Target, an SCP2 domain-containing protein from Actinomycetes: MGFKDSAEVTKYIGGIFETAFEDEEIGPKLVATGLVVAFDFSDPEALVVIDMANKSVREGLEGGSPPTATMSMTAETGNGYWQGKVNLPLAMAKKKIKVDGNVASLLKLAPLGKKLYPSYIERLKNDGRDDLLV

Starting design, a 67-residue minibinder: SREERLEEYREIYRNAAKLRAFYLRELEKVKARPDRGSRAGRQEIEASEDLMEALSAVMELMARLLQ

Backbone model:
Amino acid sequence: MGFKDSAEVTKYIGGIFETAFEDEEIGPKLVATGLVVAFDFSDPEALVVIDMANKSVREGLEGGSPPTATMSMTAETGNGYWQGKVNLPLAMAKKKIKVDGNVASLLKLAPLGKKLYPSYIERLKNDGRDDLLV
Amino acid sequence: SREERLEEYREIYRNAAKLRAFYLRELEKVKARPDRGSRAGRQEIEASEDLMEALSAVMELMARLLQ
């Protein structure tokens, strides 16, 4: 099945960061990075932009600071990534993920991202989206 | 097929090598900046080195699969 449209991608993938910003341990660490990260998805097309300093999640580039780094991938690959099923360097070598901009800063976020996998998986289950579980 | 899998492994190896070479050049730029000794600069250097190590690990895995 997969994600239906950009709104659904933004809801679930963007929702990871909305949850993370409310976490008392993880949220301040994300904010402290000051990064603006874009997730540029295809199939369906969706551009999810996370502005860490402002704790904001938006769709598209308008209305905020330009991204400092962009990760491009299919929505299916993104779904797998946030469930811990995608090795980033391998995916980059397989050309499944393209990273532009400040890659080093993005990679330092990875340990924080791992802490968010269980909550993403739990939300999929709670929403009846077992079709997205991998 | 077996031949298709082997060619995929060779391609992944070549791509990882190209990525590693690209990020090595980017690391040299980071090391040349005036703020390289700051917390942010040190973190960027460390992350870049970790990425190159991870890409080397991908290359090693592909080489073993091609044996």

The site was a mostly helical patch of the target, formed by the stretches from Pro89 to Lys95 and from Val103 to Lys108, where nonpolar side chains lay alongside lysines. The binder met it with Ile12, Asn15, Leu19 and Tyr23 from helix 1, and with Glu44, Ala47, Leu51, Ala54, Leu55 and Val58 from helix 2. All structures and binding effects described here were computed, and none was measured.

## Variant 1: glutamine at 44

When p.Glu44Gln was made in the starting binder, predicted binding stayed about where it was. Glu44, on helix 2, had rested against target Ala104, which the glutamine only grazed. Glutamine keeps the length of glutamate without its charge, so the charge seemed dispensable here. The starting design remained the current lead.

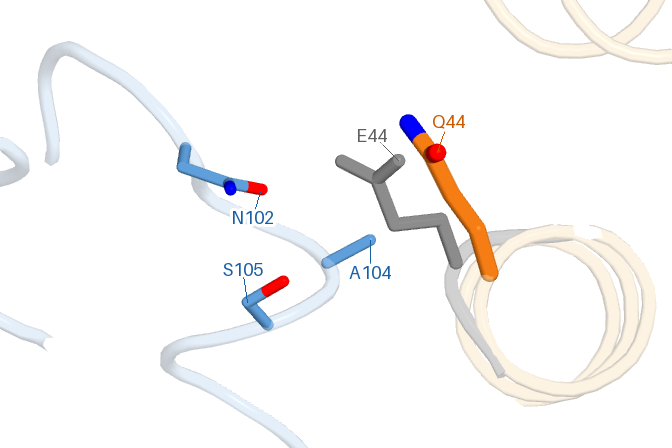
Close-up of p.Glu44Gln, with the old side chain in gray, the new one in orange and target Asn102, Ala104 and Ser105 in blue. These views use one predicted model apiece and draw its polar contacts as dashes; the description keeps to bonds found in a majority of the models.

## Variant 2: valine at 23

For p.Tyr23Val, the model expected binding to fall sharply. Tyr23, on helix 1, had lain against target Met92 and Val103, whereas the valine variant could not be placed reliably. A short, branched side chain probably could not cover the surface that the ring had spanned.

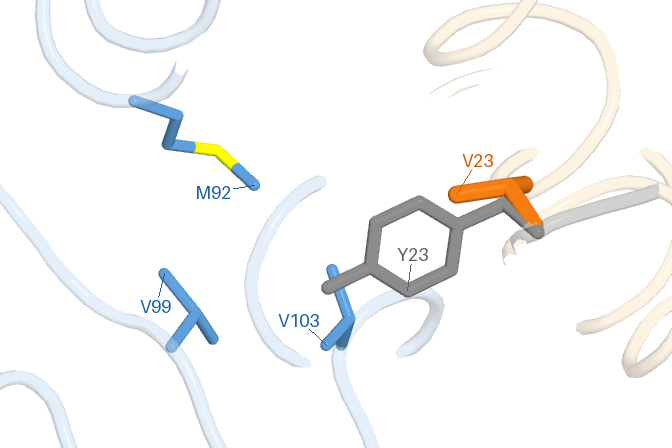
The p.Tyr23Val variant laid onto the earlier design's pose, with target Met92, Val99 and Val103.

## Variant 3: isoleucine at 51

As far as predicted binding went, p.Leu51Ile was detrimental. Leu51, on helix 2, had touched target Leu107; isoleucine kept that contact and also reached Pro89. The contacts therefore did not explain the loss, although branching next to the backbone may have suited this helical position less well.

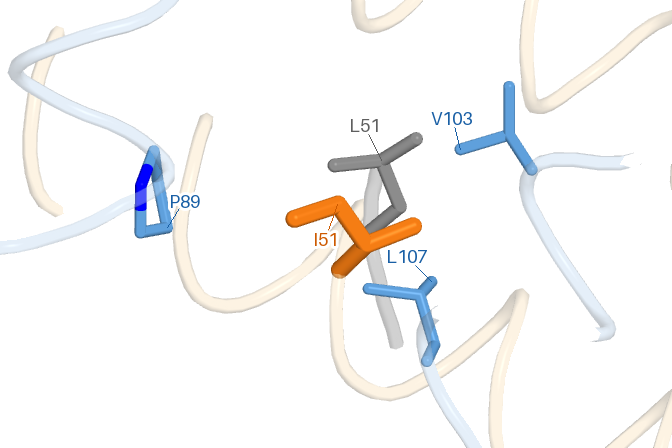
The p.Leu51Ile replacement beside target Pro89, Val103 and Leu107.

## Variant 4: phenylalanine at 15

The computed outcome for p.Asn15Phe, compared with the current lead, was a large loss. Asn15, on helix 1, had hydrogen-bonded to the backbone of target Ala93 while lying against Ala93 and Lys95. The variant's binding geometry was uncertain, but a phenyl ring cannot supply that hydrogen bond, which offered a likely reason.

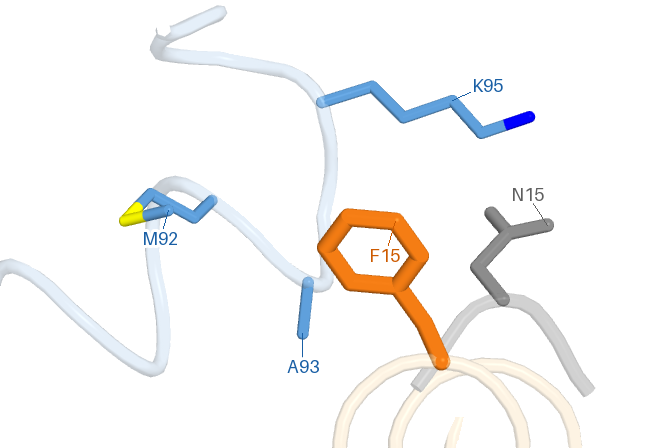
The p.Asn15Phe replacement with target Met92, Ala93 and Lys95.

## Variant 5: arginine at 51

In the predictions, p.Leu51Arg appeared to compromise binding severely. Leucine had made a hydrophobic contact with target Leu107, and with arginine no dependable arrangement of the complex emerged. The likely difficulty was the cost of taking a charged group out of water and setting it against a nonpolar surface.

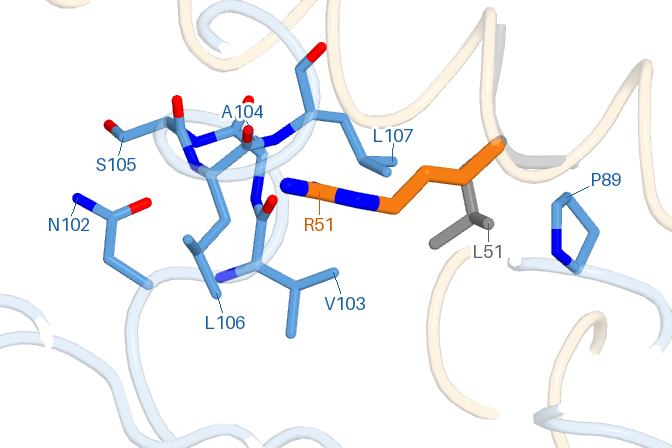
The p.Leu51Arg variant laid onto the earlier design's pose, with target Pro89 and Asn102 through Leu107.

## Variant 6: tyrosine at 58

With p.Val58Tyr in the binder, predicted binding went down steeply. Val58, on helix 2, had fitted against target Pro89 and Leu90. The model could not settle on how the tyrosine variant sat, so crowding by the much larger ring remained an inference.

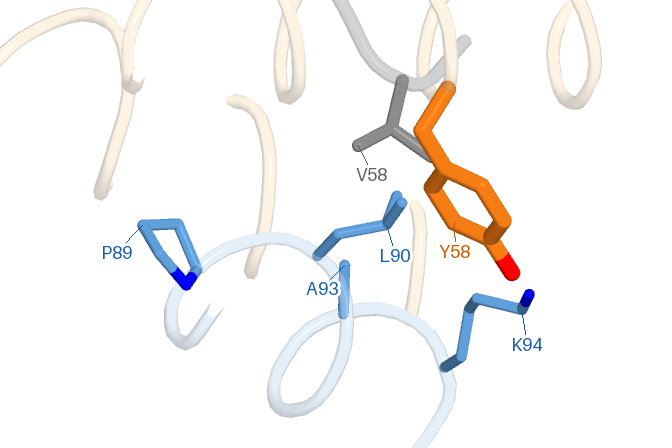
Close-up of p.Val58Tyr with target Pro89, Leu90, Ala93 and Lys94.

## Variant 7: lysine at 19

For p.Leu19Lys, binding was expected to fall a long way. Both the leucine and the lysine at this helix 1 position lay against target Met92, so no lost partner accounted for the result. Leucine's particular nonpolar shape may have matched the methionine better than a flexible, charged chain did.

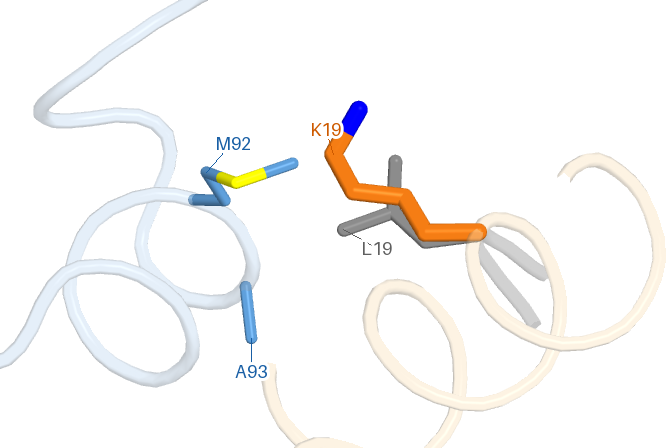
The p.Leu19Lys replacement beside target Met92 and Ala93.

## Variant 8: leucine at 48

In terms of modelled binding, p.Ser48Leu was beneficial. Ser48, on helix 2, had scarcely reached target Ala104, whereas leucine settled against it. Exchanging a small hydroxyl side chain for a hydrophobic one plausibly buried the alanine's methyl group better. This variant became the current lead.

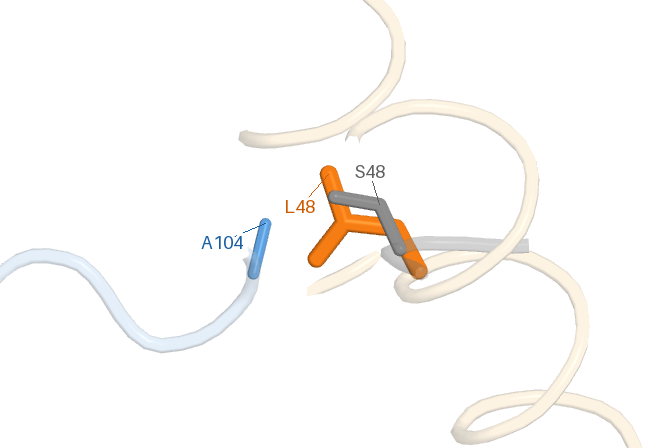
Close-up of p.Ser48Leu with target Ala104.

## Variant 9: tyrosine at 51

Against the current lead, now carrying Leu48, the predicted outcome for p.Leu51Tyr was a loss. In this background Leu51 touched target Pro89 and Leu107, and tyrosine kept those partners while adding Leu88. Binder Tyr23 also gained contact with target Leu107, and binder Ala47 with target Lys108. The wider contact left the loss unexplained, a reminder that touching more of a target need not mean fitting it better.

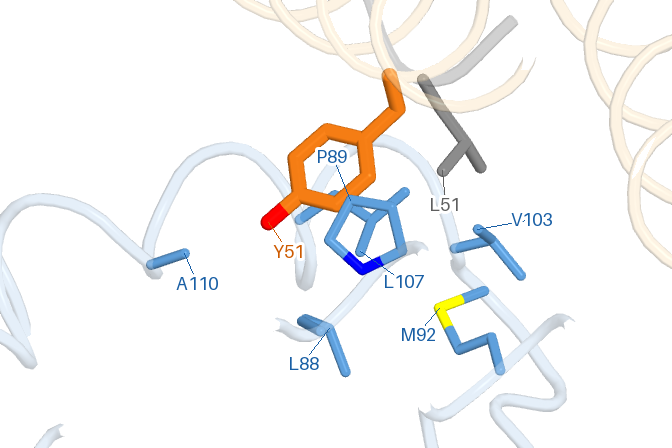
The p.Leu51Tyr replacement among target Leu88, Pro89, Met92, Val103, Leu107 and Ala110.

## Variant 10: tyrosine at 54

According to the calculations, p.Ala54Tyr appeared to weaken binding greatly. Ala54, on helix 2, had sat against target Pro89. Tyrosine retained that contact and also touched and hydrogen-bonded to target Asn87, but binder Leu55 and Val58 both lost their hold on Pro89. The bulky ring seemed to have propped its neighbours away from the proline.

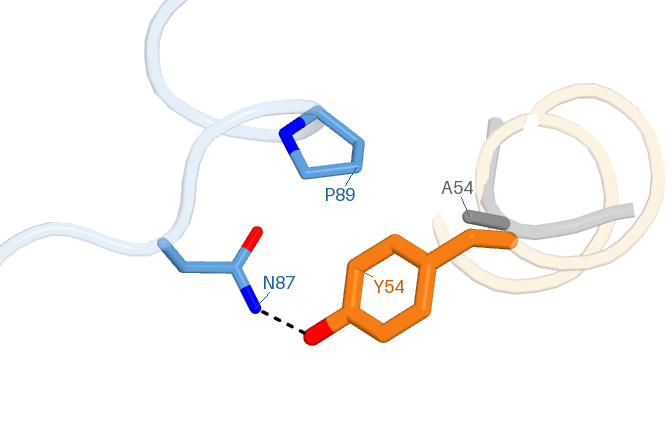
Close-up of p.Ala54Tyr with target Asn87 and Pro89.

## Variant 11: threonine at 23

When p.Tyr23Thr was introduced, predicted binding dropped far below that of the current lead. The tyrosine had covered target Met92 and Val103, and the threonine variant yielded no trustworthy placement. Threonine also carries a hydroxyl group, but it lacks the ring's reach and broad face, which were probably what this surface required.

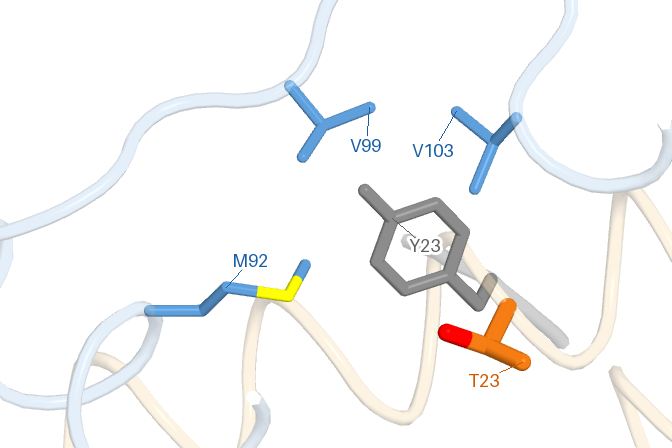
The p.Tyr23Thr replacement with target Met92, Val99 and Val103.

## Variant 12: methionine at 23

For p.Tyr23Met, the model expected a steep fall in binding. Methionine still reached target Val103 but gave up the tyrosine's contact with Met92, and a new salt bridge between binder Glu44 and target Lys108 did not make up the difference. Taken with valine and threonine, this suggested that the position needed a side chain broad enough to bridge Met92 and Val103.

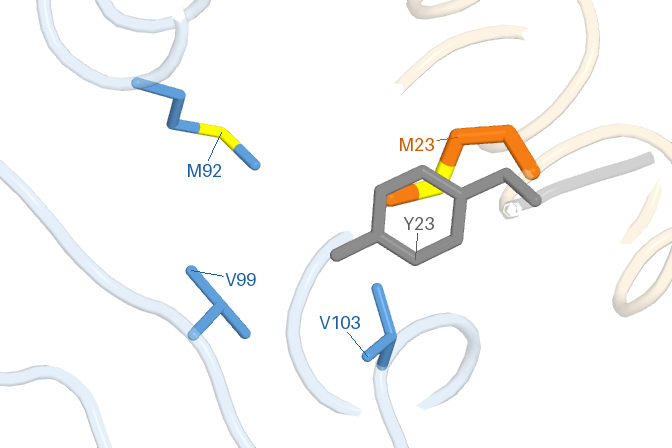
Close-up of p.Tyr23Met beside target Met92, Val99 and Val103.

## Variant 13: tyrosine at 15

As far as computed binding went, p.Asn15Tyr was strongly detrimental. Tyrosine kept the contacts with target Ala93 and Lys95 and added Met92, which binder Leu51 now also touched. The hydrogen bond to the Ala93 backbone was gone, however. As with phenylalanine, an aromatic ring was apparently a poor exchange for a small, well-placed amide.

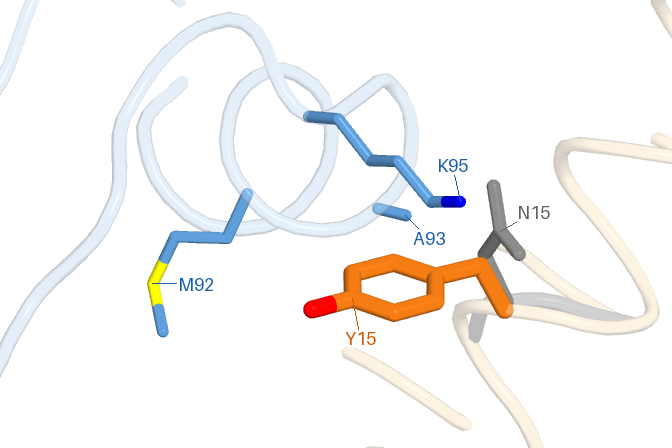
The p.Asn15Tyr replacement beside target Met92, Ala93 and Lys95.

## Variant 14: asparagine at 40

The predicted outcome for p.Ala40Asn, relative to the current lead, was a gain. Ala40, on helix 2, had made no consistent contact with the target. Asparagine formed a hydrogen bond to target Lys108, and binder Glu44 came to lie against the same lysine. An amide oxygen is a natural acceptor for a lysine's amino group, and it probably secured this edge of the interface. Asn40 joined Leu48 in the current lead.

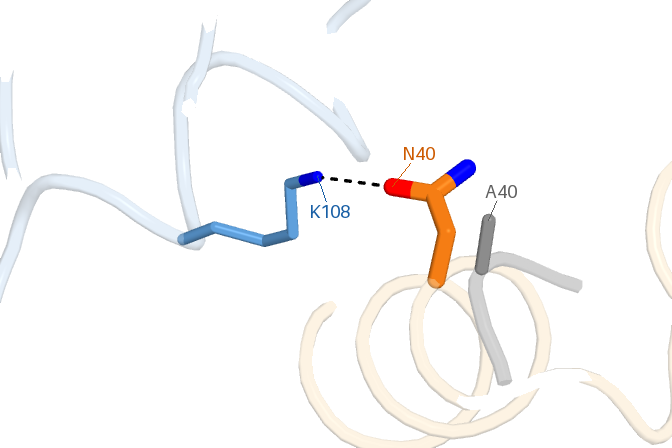
Close-up of p.Ala40Asn with target Lys108.

## Variant 15: aspartate at 44

In the model, p.Glu44Asp appeared to compromise binding badly. In the current lead, Glu44 lay against target Ala104 and Lys108 and hydrogen-bonded to Ser105. Aspartate stayed on Ala104 and formed a salt bridge with Lys108, but the Ser105 bond disappeared, as did the contact of binder Gln43 with Lys108. Since glutamine had been tolerated, albeit in an earlier background, length seemed to matter more than charge.

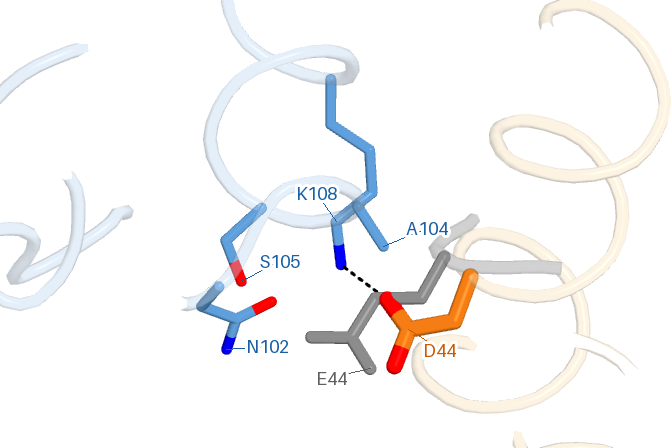
The p.Glu44Asp replacement with target Asn102, Ala104, Ser105 and Lys108.

## Variant 16: phenylalanine at 19

Making p.Leu19Phe in this binder sent predicted binding sharply down. Phenylalanine preserved the leucine's contact with target Met92 and extended to Ala93. Nothing in those contacts explained the drop, though the rigid ring may have been too large to sit comfortably.

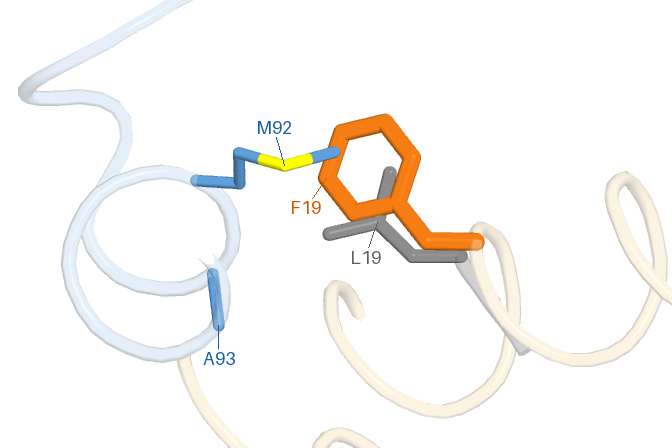
Close-up of p.Leu19Phe with target Met92 and Ala93.

## Variant 17: isoleucine at 19

For p.Leu19Ile, the model expected binding to fall heavily. Isoleucine touched target Met92 just as leucine had, so the contacts again gave no reason. The two are isomers of similar hydrophobicity that differ in where they branch. Alongside lysine and phenylalanine, this pointed to a requirement for leucine's exact shape.

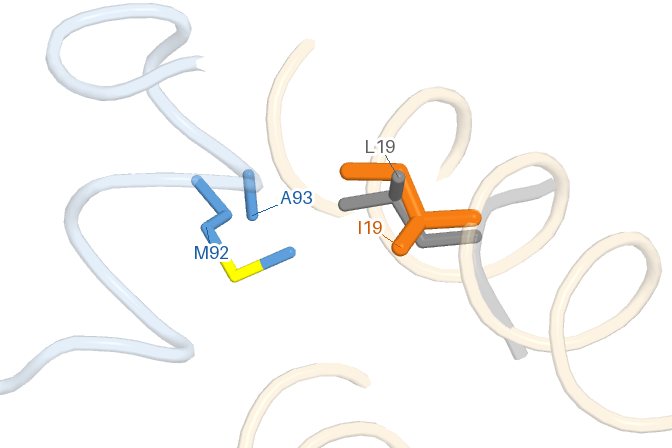
The p.Leu19Ile replacement next to target Met92 and Ala93.

## Variant 18: glycine at 54

Where predicted binding was concerned, p.Ala54Gly was beneficial. Glycine only brushed target Pro89, against which the alanine had rested, but binder Ala47 gained contact with target Lys108, and binder Leu51 with target Met92. Glycine usually costs a helix some stability, yet removing the methyl group may have let helix 2 settle closer, consistent with the opposite effect of tyrosine. Gly54 was carried forward with Asn40 and Leu48.

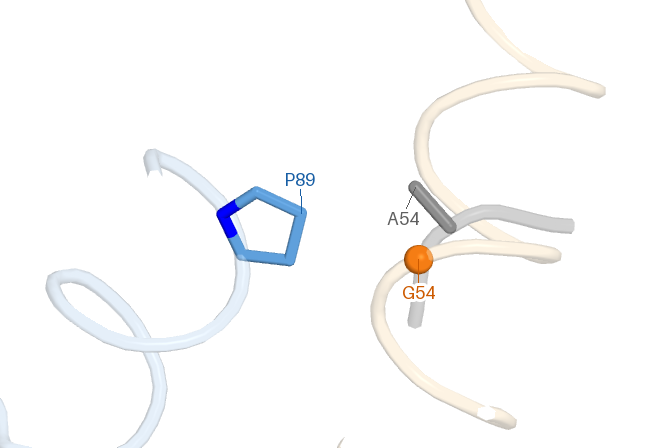
Close-up of p.Ala54Gly with target Pro89.

## Variant 19: valine at 48

With the current lead as the point of comparison, the computed outcome for p.Leu48Val was a wash. Valine lay against target Ala104 as leucine had, suggesting that either aliphatic side chain was enough to cover it. The current lead kept Leu48.

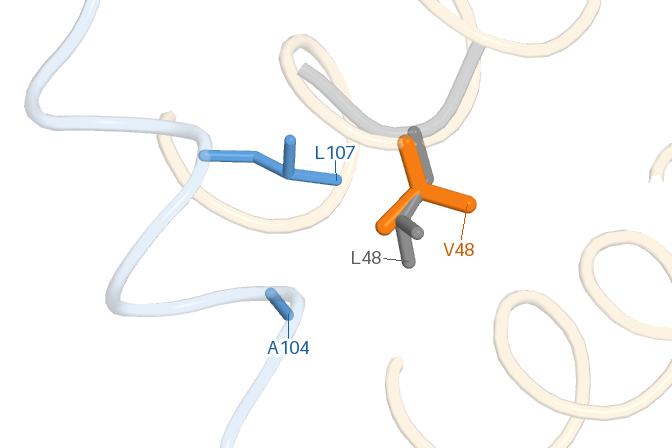
The p.Leu48Val replacement beside target Ala104 and Leu107.

## The resulting design and the target's preferences

The best design overall carried p.Ala40Asn + p.Ser48Leu + p.Ala54Gly, all on helix 2. It was predicted to bind far better than the starting design, and its interface was modelled with confidence.

Final sequence: SREERLEEYREIYRNAAKLRAFYLRELEKVKARPDRGSRNGRQEIEALEDLMEGLSAVMELMARLLQ

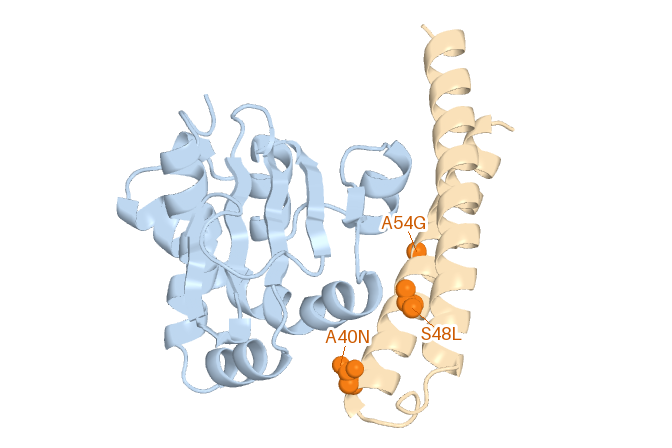
The whole final complex, with the target in pale blue, the binder in pale orange and the side chains that differ from the start as orange spheres.

On binder helix 1, the predictions favored a small amide at position 15 to bond with the backbone of target Ala93, leucine at 19 against Met92, and tyrosine at 23 across Met92 and Val103. Every replacement tried at these positions brought a large predicted loss.

On binder helix 2, they favored a close nonpolar fit around target Pro89: leucine at 51, which also reached Met92 and Leu107, a compact valine at 58, and minimal bulk at 54. Toward target Ala104, Ser105 and Lys108, they favored leucine or valine at 48, a polar side chain of glutamate's length at 44, and a hydrogen-bonding asparagine at 40. Binder Ile12, Gln43, Ala47 and Leu55 also touched the target but were never varied.

The changes to avoid, by these predictions, were positive charge at binder positions 19 and 51, isoleucine at the same positions, shorter side chains at 23 and 44, and aromatic rings at 15, 19, 51, 54 and 58. Overall, the predictions favored side chains that matched the shape of the nonpolar patch and kept the hydrogen bonds around it, even over bulkier ones that touched more of the target.